Recognition of a DUF1876 family protein by a minibinder

The surface covered by the binder centered on a target helix bearing acidic, polar and hydrophobic side chains, with a neighboring strand and the amino-terminal loop at one end. The target was a DUF1876 family protein from Nocardioidaceae, and the binder was an 86-residue helical miniprotein.

Target sequence: MSVTSVNSRHARLDVQLDGIRISRSPSDAARRDTEPVELVAWDDVTGASVERTAKGRAVVRIGVRGVQAPADHRDDRYAVKAGSDQTDDADVVAALVNDEVATRNRWRDLAGRDPSSADDVPAGI

Starting binder: QSVEEQIEKLMEFLQELLDKMVRYPGLFALWETHFRRALRFLLDVLEDSGGSAEYAREVEELIRRFREIRERARAAAEAEEEEEEA

Here is the predicted structure of the unmutated complex.
Amino acid sequence: MSVTSVNSRHARLDVQLDGIRISRSPSDAARRDTEPVELVAWDDVTGASVERTAKGRAVVRIGVRGVQAPADHRDDRYAVKAGSDQTDDADVVAALVNDEVATRNRWRDLAGRDPSSADDVPAGI
Amino acid sequence: QSVEEQIEKLMEFLQELLDKMVRYPGLFALWETHFRRALRFLLDVLEDSGGSAEYAREVEELIRRFREIRERARAAAEAEEEEEEA
Repeated sequence: MSVTSVNSRHARLDVQLDGIRISRSPSDAARRDTEPVELVAWDDVTGASVERTAKGRAVVRIGVRGVQAPADHRDDRYAVKAGSDQTDDADVVAALVNDEVATRNRWRDLAGRDPSSADDVPAGI
Repeated sequence: QSVEEQIEKLMEFLQELLDKMVRYPGLFALWETHFRRALRFLLDVLEDSGGSAEYAREVEELIRRFREIRERARAAAEAEEEEEEA
């Protein structure tokens, strides 16, 4: 069973090959001052965390380079509340995001440490 | 760091990517992309350093394991397609 997304009535977060897609109802997007569909490229993702609401719902929050997260997840354009049946899925999605960020960071280190190995391209395969 | 250390770290990284393919099968293509890129890089390092024969067994084992994981992913995808068509 493959878990790559979380959603609620008004928002959805999908982990994809090219980044993280956040989709919102028009009203939710307007409230957070964002587009209804936004793709956060992997180069801009710094990590993910899961926050629990008072009622026990999981909220996946995406860290974005150069962006200070607001204290309240309801004001965060990079936060998506998971459905009540997706609390475990939220943990899986956050772990997947953190593993991809770590993989990309480690690749940069491996490809960039030796001048002969990293000078021009991080793997032009 | 030495070329041998670089090769060993690349091998370790490749094995970790295989583990992630198993852990996160819903995005097999994501880890496969990283794996193919890192494998190409390793093969280039081995060729440039003259180490291809010395590390052949280890490289063959990485590729063998990747093929096994890929076949499982293909079988799962085929089973899902048959279910949707029914």

All structures and outcomes described here were predicted by a model, and none was measured. Each round mutated the best design so far, called the parent. Mutations were always in the binder, and the residues named as their contacts belong to the target.

The first round combined G26->S, H34->D and F41->T. Loop residue G26 had made a backbone hydrogen bond to the target's S2, while in the second helix H34 hydrogen-bonded to E100 and F41 lay against W107 and A111. The predicted effect was negative, and the starting design remained the parent. D34 put a negative charge beside E100, T41 only grazed W107, and S26 lost the bond to S2. Repulsion and lost packing may both have contributed.

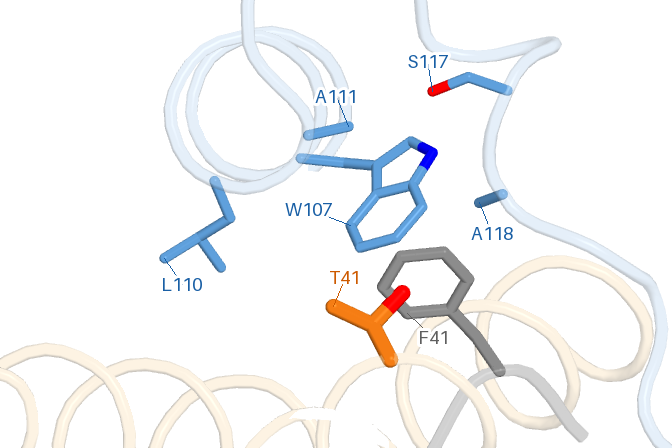
F41->T near the target's W107, L110 and A111, with the old side chain gray, the new one orange and target residues blue. In every panel, a dashed line is a polar contact in that particular model; the text goes by what most predictions agree on, which may be fewer bonds.

Next came L17->I and L30->M. The binder's L17, in the first helix, had only brushed T103, whereas L30, in the second, rested on the target's L17 and E100. The pair scored above the parent and replaced it. I17 made no lasting contact, but M30 kept both partners and also reached W42. The longer, flexible methionine was the likelier source of the gain, though it was not tested alone.

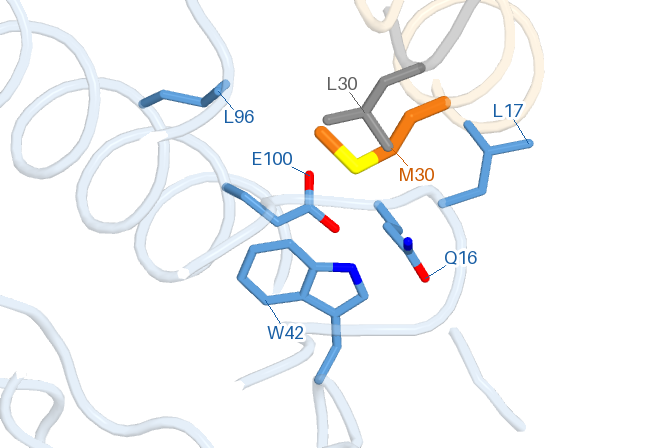
L30->M with the target's L17, W42 and E100.

Y24->L was then paired with A29->L. The loop tyrosine had covered L96 and D99, hydrogen-bonding to D99 and to the backbone of A95 and L96, while A29 touched the target's L17. The change was computed to be strongly unfavorable and was discarded. L24 retained only packing against D99, and L29 had no stable partner. Leucine has no polar group to replace the tyrosine hydroxyl, which probably accounted for part of the loss.

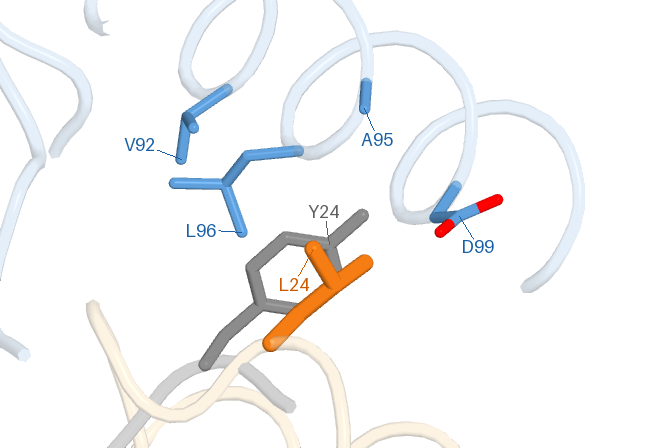
Y24->L with the target's A95, L96 and D99.

The fourth round introduced K20->R and L27->M. In the first helix K20 had leaned on D99, and in the loop L27 sat among T4, V15, Q16 and L96. The predicted effect was positive, and both mutations were carried forward. M27 kept the same neighbors, while R20 added a salt bridge to D99 and a hydrogen bond to T103. A guanidinium group can serve two partners at once, although the gain could not be assigned to either mutation alone.

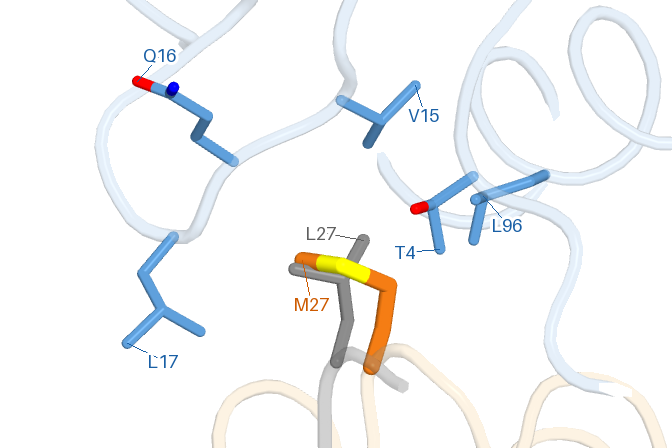
L27->M with the target's T4, V15, Q16 and L96.

R20->S and Y24->R altered two residues that converged on D99, with R20 also bonded to T103 and Y24 to the A95 backbone. This design scored far below the parent and was dropped. S20 lost steady contact with the target. R24 formed its own salt bridge to D99 but lacked the backbone bond, suggesting that a relocated charge could not make up for the original network.

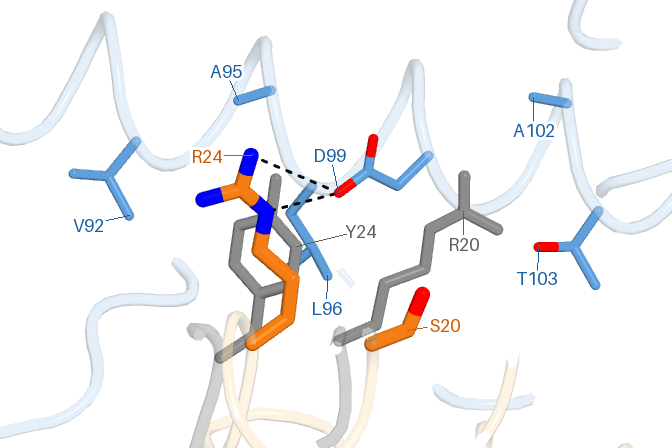
Y24->R and R20->S with the target's A95, L96, D99 and T103.

In the first helix, E16->Y replaced a salt-bridge partner of R106, and R20->H replaced the arginine spanning D99 and T103. The combination was computed to be unfavorable, leaving the parent in place. Y16 lay against T103 and R106 and took over the hydrogen bond to T103, but H20 merely touched D99. Shorter and mostly uncharged, histidine was probably a poor partner for that carboxylate.

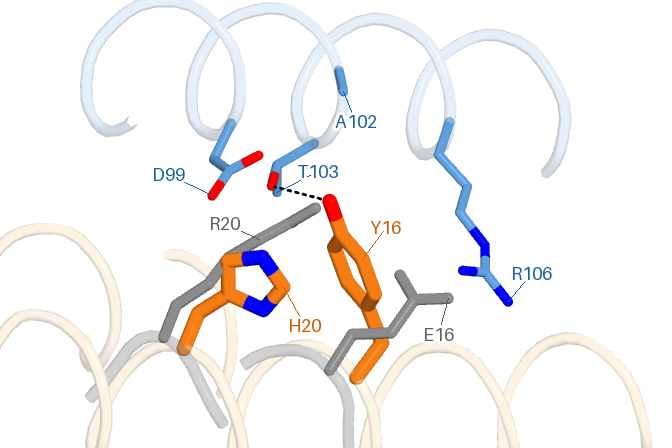
E16->Y and R20->H with the target's D99, T103 and R106.

Round seven joined K9->R to H34->L. K9 had rested on L110, and H34 had contacted T103 and hydrogen-bonded to E100. The predicted effect was strongly negative, and neither was kept. R9 still met L110, whereas L34 gave up both partners for W107. As with the earlier aspartate, the bond from this position to E100 disappeared, pointing to a need for a hydrogen-bond donor.

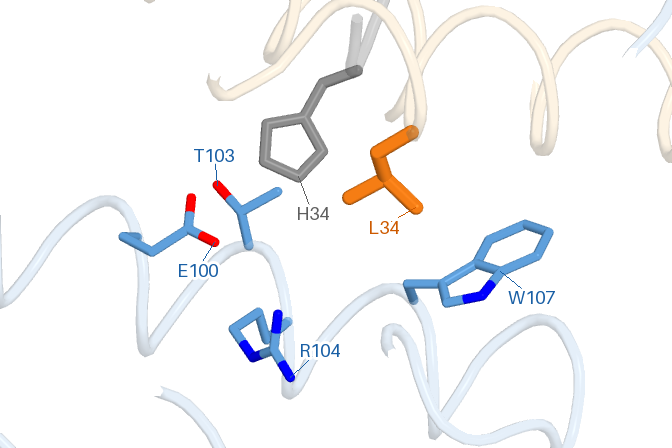
H34->L with the target's E100, T103 and W107.

E12->Y and F41->I followed, changing a first-helix glutamate paired with R106 and the ring lying on W107 and A111. The design scored level with the parent, which was retained. Y12 hardly reached R106, and I41 packed against W107 and R113. The salt bridge seemed dispensable, and isoleucine, unlike the smaller threonine, apparently offered enough hydrophobic surface for the tryptophan.

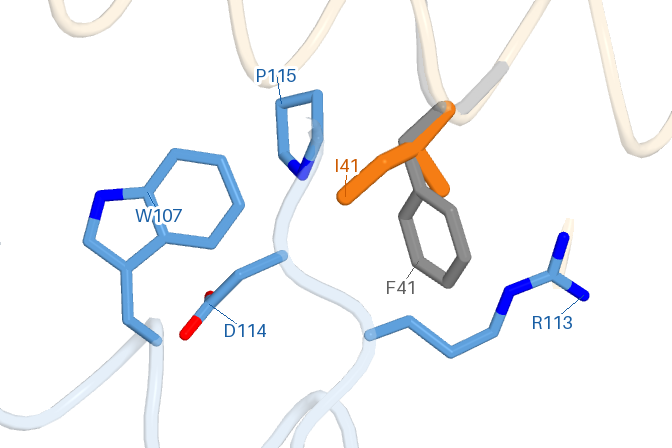
F41->I with the target's W107 and R113, the old binder laid onto the new pose.

G26->I and A38->V enlarged two small residues, the first by now only skimming S2 and T4 and the second touching W107. The predicted effect was neutral, so the parent stood. I26 settled against S2 and T4, and V38 stayed on W107. Both sites evidently had room for a branched side chain, without an obvious reward for filling it.

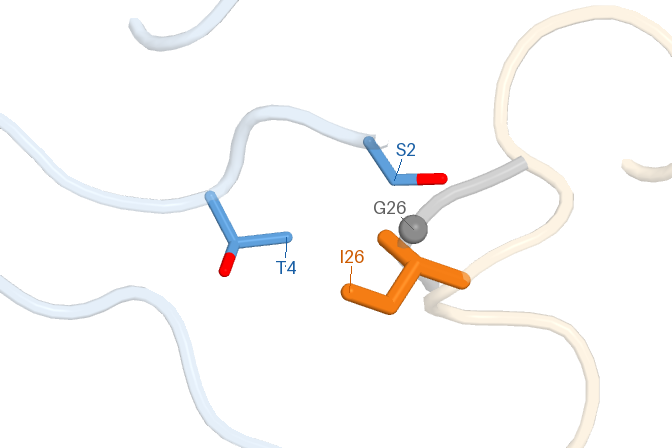
G26->I with the target's S2 and T4.

The tenth round made Q6->L, W31->F and R37->E. Q6, in the first helix, had grazed L110. In the second, W31 had covered L96, D99, E100 and T103, and R37 had lain on W107. Together they were computed to be favorable and gave the new parent. L6 remained marginal, and F31 kept L96 and E100. E37 held W107, reached P115 and hydrogen-bonded to the side chain and backbone of S116, while the binder's T33 gained V121. This grip on the target's carboxy-terminal loop plausibly outweighed the loss of the salt bridges from E12 and E16 to R106, though no mutation was isolated.

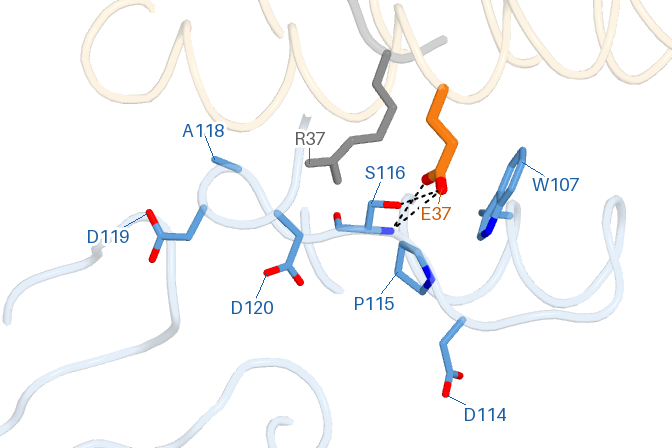
R37->E with the target's W107, P115 and S116.

E16->D, R36->K and E85->A came next. Only R36, in the second helix, had a steady target contact, with I125. The predicted effect was negligible, and the parent was unchanged. K36 shifted to V121, while D16 and the third-helix A85 stayed free of the target, as might be expected of peripheral positions.

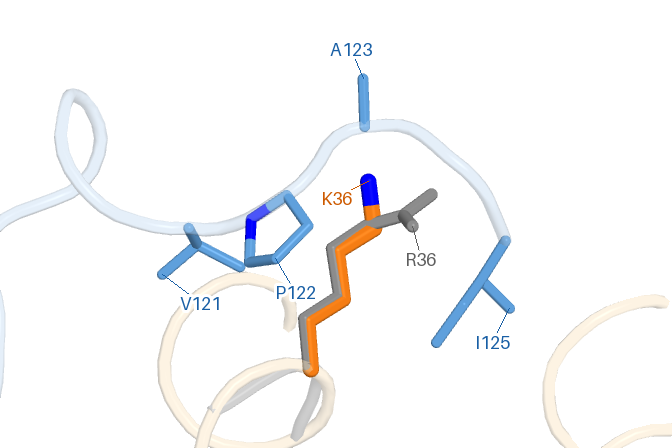
R36->K with the target's V121 and I125.

Y24->Q and E37->A changed the tyrosine bonded to A95 and D99 and the glutamate bonded to S116. The variant scored below the parent and was set aside. Q24 preserved the hydrogen bond to D99 but lost A95, and A37 touched only W107. The salt bridges to R106 returned, yet apparently could not offset the missing hydrogen bonds.

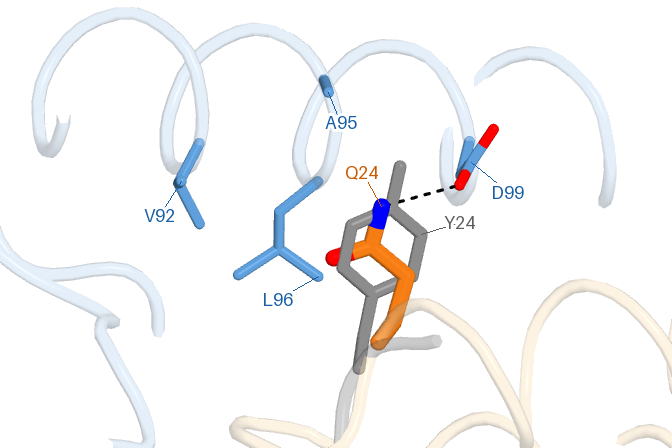
Y24->Q with the target's A95, L96 and D99.

Y24->I and E37->Y addressed the same sites, again replacing the partners of A95 and D99 and of W107, P115 and S116. The result was computed to be strongly unfavorable and was not kept. I24 lay on L96 and D99 without hydrogen bonds. Y37 moved along the target loop to V121 and P122 and bonded to the D120 backbone. These new contacts seemingly did not compensate for those surrendered at both sites.

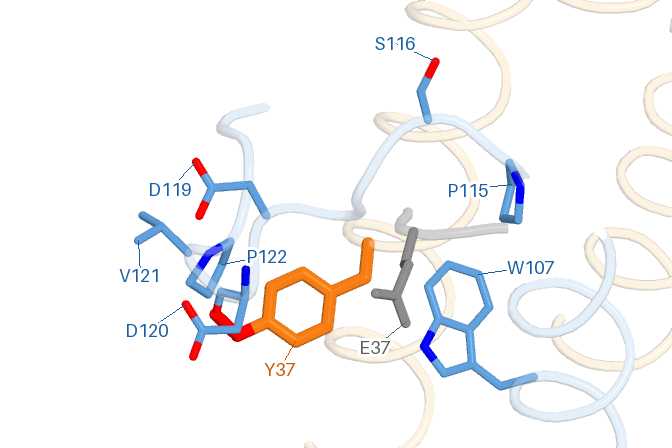
E37->Y with the target's S116, D120, V121 and P122.

Round fourteen combined R20->K, at the contact with D99 and T103, and P25->Y, at a loop position that brushed S2. It scored about even with the parent, which stayed. K20 lost the salt bridge but hydrogen-bonded to T103 and the D99 backbone, while Y25 only skimmed M1 and S2. A long donor able to reach both partners may have mattered more than arginine itself.

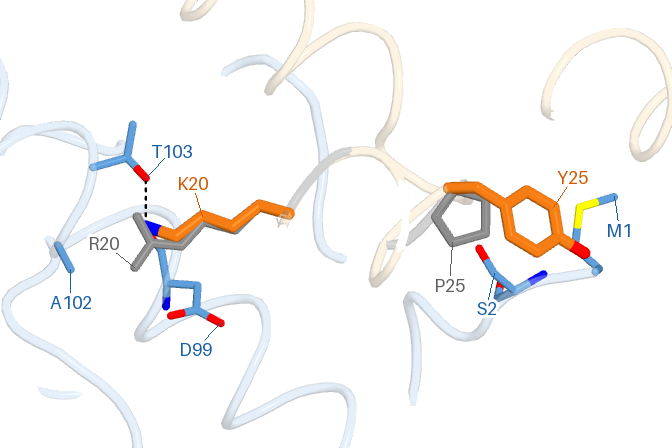
R20->K and P25->Y with the target's M1, S2, D99 and T103.

Y24->R, F31->K and E37->Q were then made together. Y24 had bonded to A95 and D99, F31 had covered L96 and E100, and E37 had bonded to S116. The predicted effect was large and negative, so all were discarded. R24 paired with D99 but missed the A95 backbone, K31 scarcely met L96, and Q37 kept W107 and P115 without the bonds to S116. A charge in place of the ring probably suited the leucine poorly, but any of these losses could have contributed.

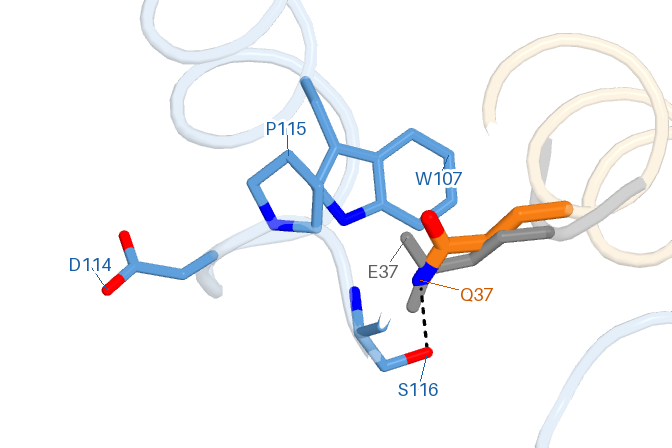
E37->Q with the target's W107, P115 and S116.

The next round brought K9->R, I17->V and E80->D, at residues that had rested on L110, grazed T103 and, from the third helix, touched M1. The change was computed to be neutral and was not adopted. R9 kept L110 and gained a salt bridge to D109, perhaps offset by its closeness to the positive R106. V17 remained marginal, and D80 lost M1. This tolerance of R9 further implicated H34->L in round seven.

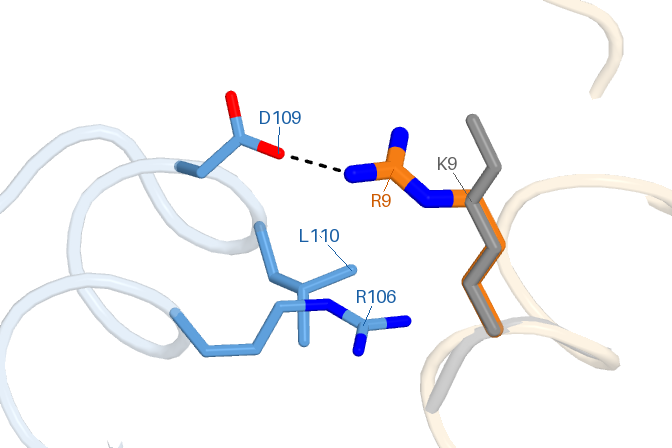
K9->R with the target's R106, D109 and L110.

M30->T and E37->H altered the second helix where it met W42 and E100 and where it held W107, P115 and S116. The pair scored below the parent and went no further. T30 only brushed the target's L17 and E100, and H37 barely reached W107. Threonine was presumably too short, and histidine did not reproduce the glutamate's hydrogen bonds.

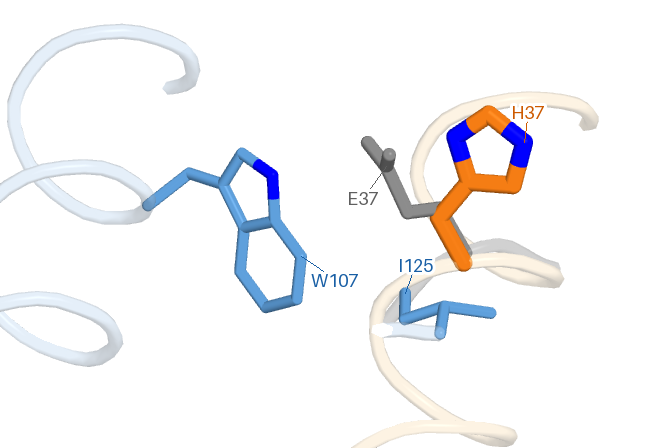
E37->H with the target's W107 and I125, the old binder laid onto the new pose.

Y24->L returned with G26->N, replacing the tyrosine on A95, L96 and D99 and the glycine whose backbone bonded to S2. This was computed to be highly unfavorable, and the parent was kept. N26 touched M1 and bonded to the S2 backbone, but L24 nearly lost the target, and the binder's R20 lost its salt bridge to D99. Since position 26 had tolerated isoleucine, removal of the tyrosine was the likelier cause.

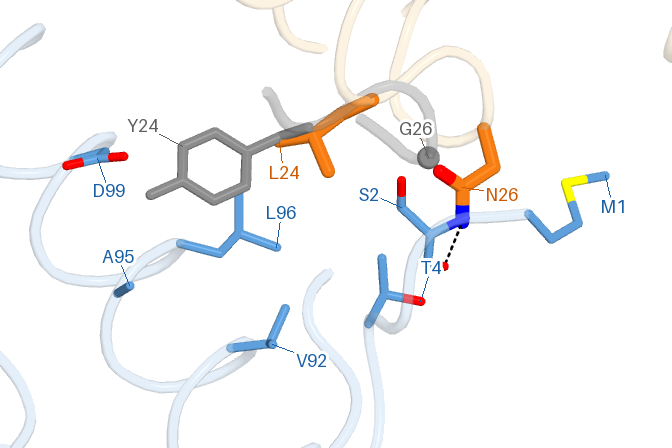
Y24->L and G26->N with the target's M1, S2, L96 and D99.

Round nineteen made Q15->E and R23->K in the first helix, where Q15 had no steady partner and R23 formed a salt bridge with D99. The design scored level with the parent and did not replace it. E15 stayed clear of the target and K23 preserved the bridge, suggesting that either positive side chain would serve.

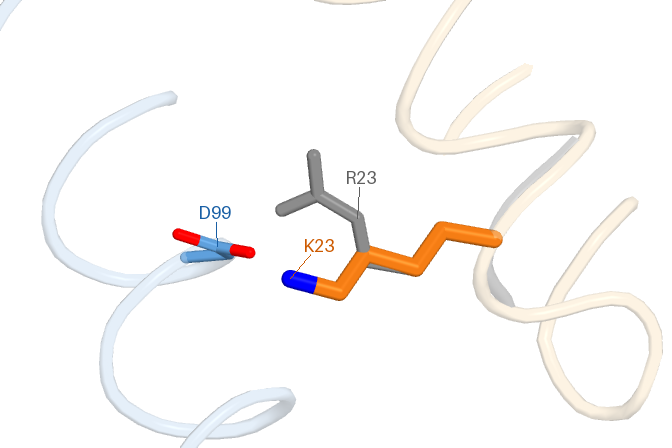
R23->K with the target's D99.

The best design was therefore the one from round ten, carrying Q6->L, L17->I, K20->R, L27->M, L30->M, W31->F and R37->E. It scored far above the starting design, and its interface was predicted with confidence.

Final binder: QSVEELIEKLMEFLQEILDRMVRYPGMFAMFETHFREALRFLLDVLEDSGGSAEYAREVEELIRRFREIRERARAAAEAEEEEEEA

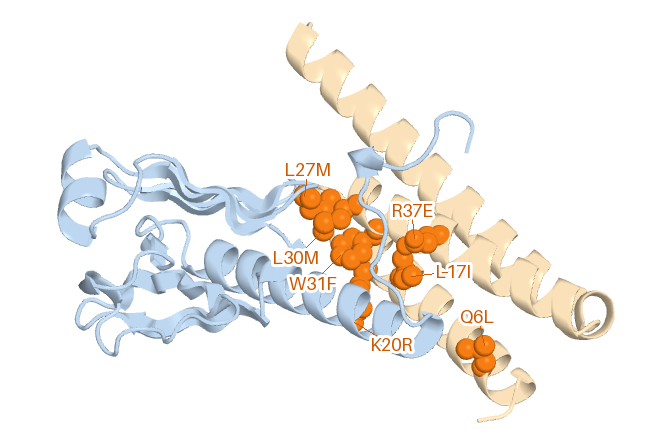
The final complex, with the target pale blue, the binder pale orange and side chains that differ from the start as orange spheres.

Against this target, the predictions favored a binder that surrounded D99 with polar partners: arginine or lysine at positions 20 and 23, and tyrosine at 24, whose ring covered L96 and which also bonded to the A95 backbone. Every design lacking that tyrosine scored lower, although each carried other mutations. Histidine at 34 supplied a donor for E100, and glutamate at 37 was the only residue tried there that bonded to S116.

The favored hydrophobic contacts came from methionines at 27 and 30, toward the target's strand and W42, an aromatic ring at 31 on L96, and phenylalanine or isoleucine at 41 on W107. The binder's F13, never varied, lay across T103, R106, W107 and L110. Salt bridges to R106 appeared expendable. With the caution that mutations were always tested in groups, the predictions argued against short side chains at 20, 30 and 41, an acidic or purely hydrophobic residue at 34, lysine at 31, and giving up the hydrogen bonds at 24 and 37.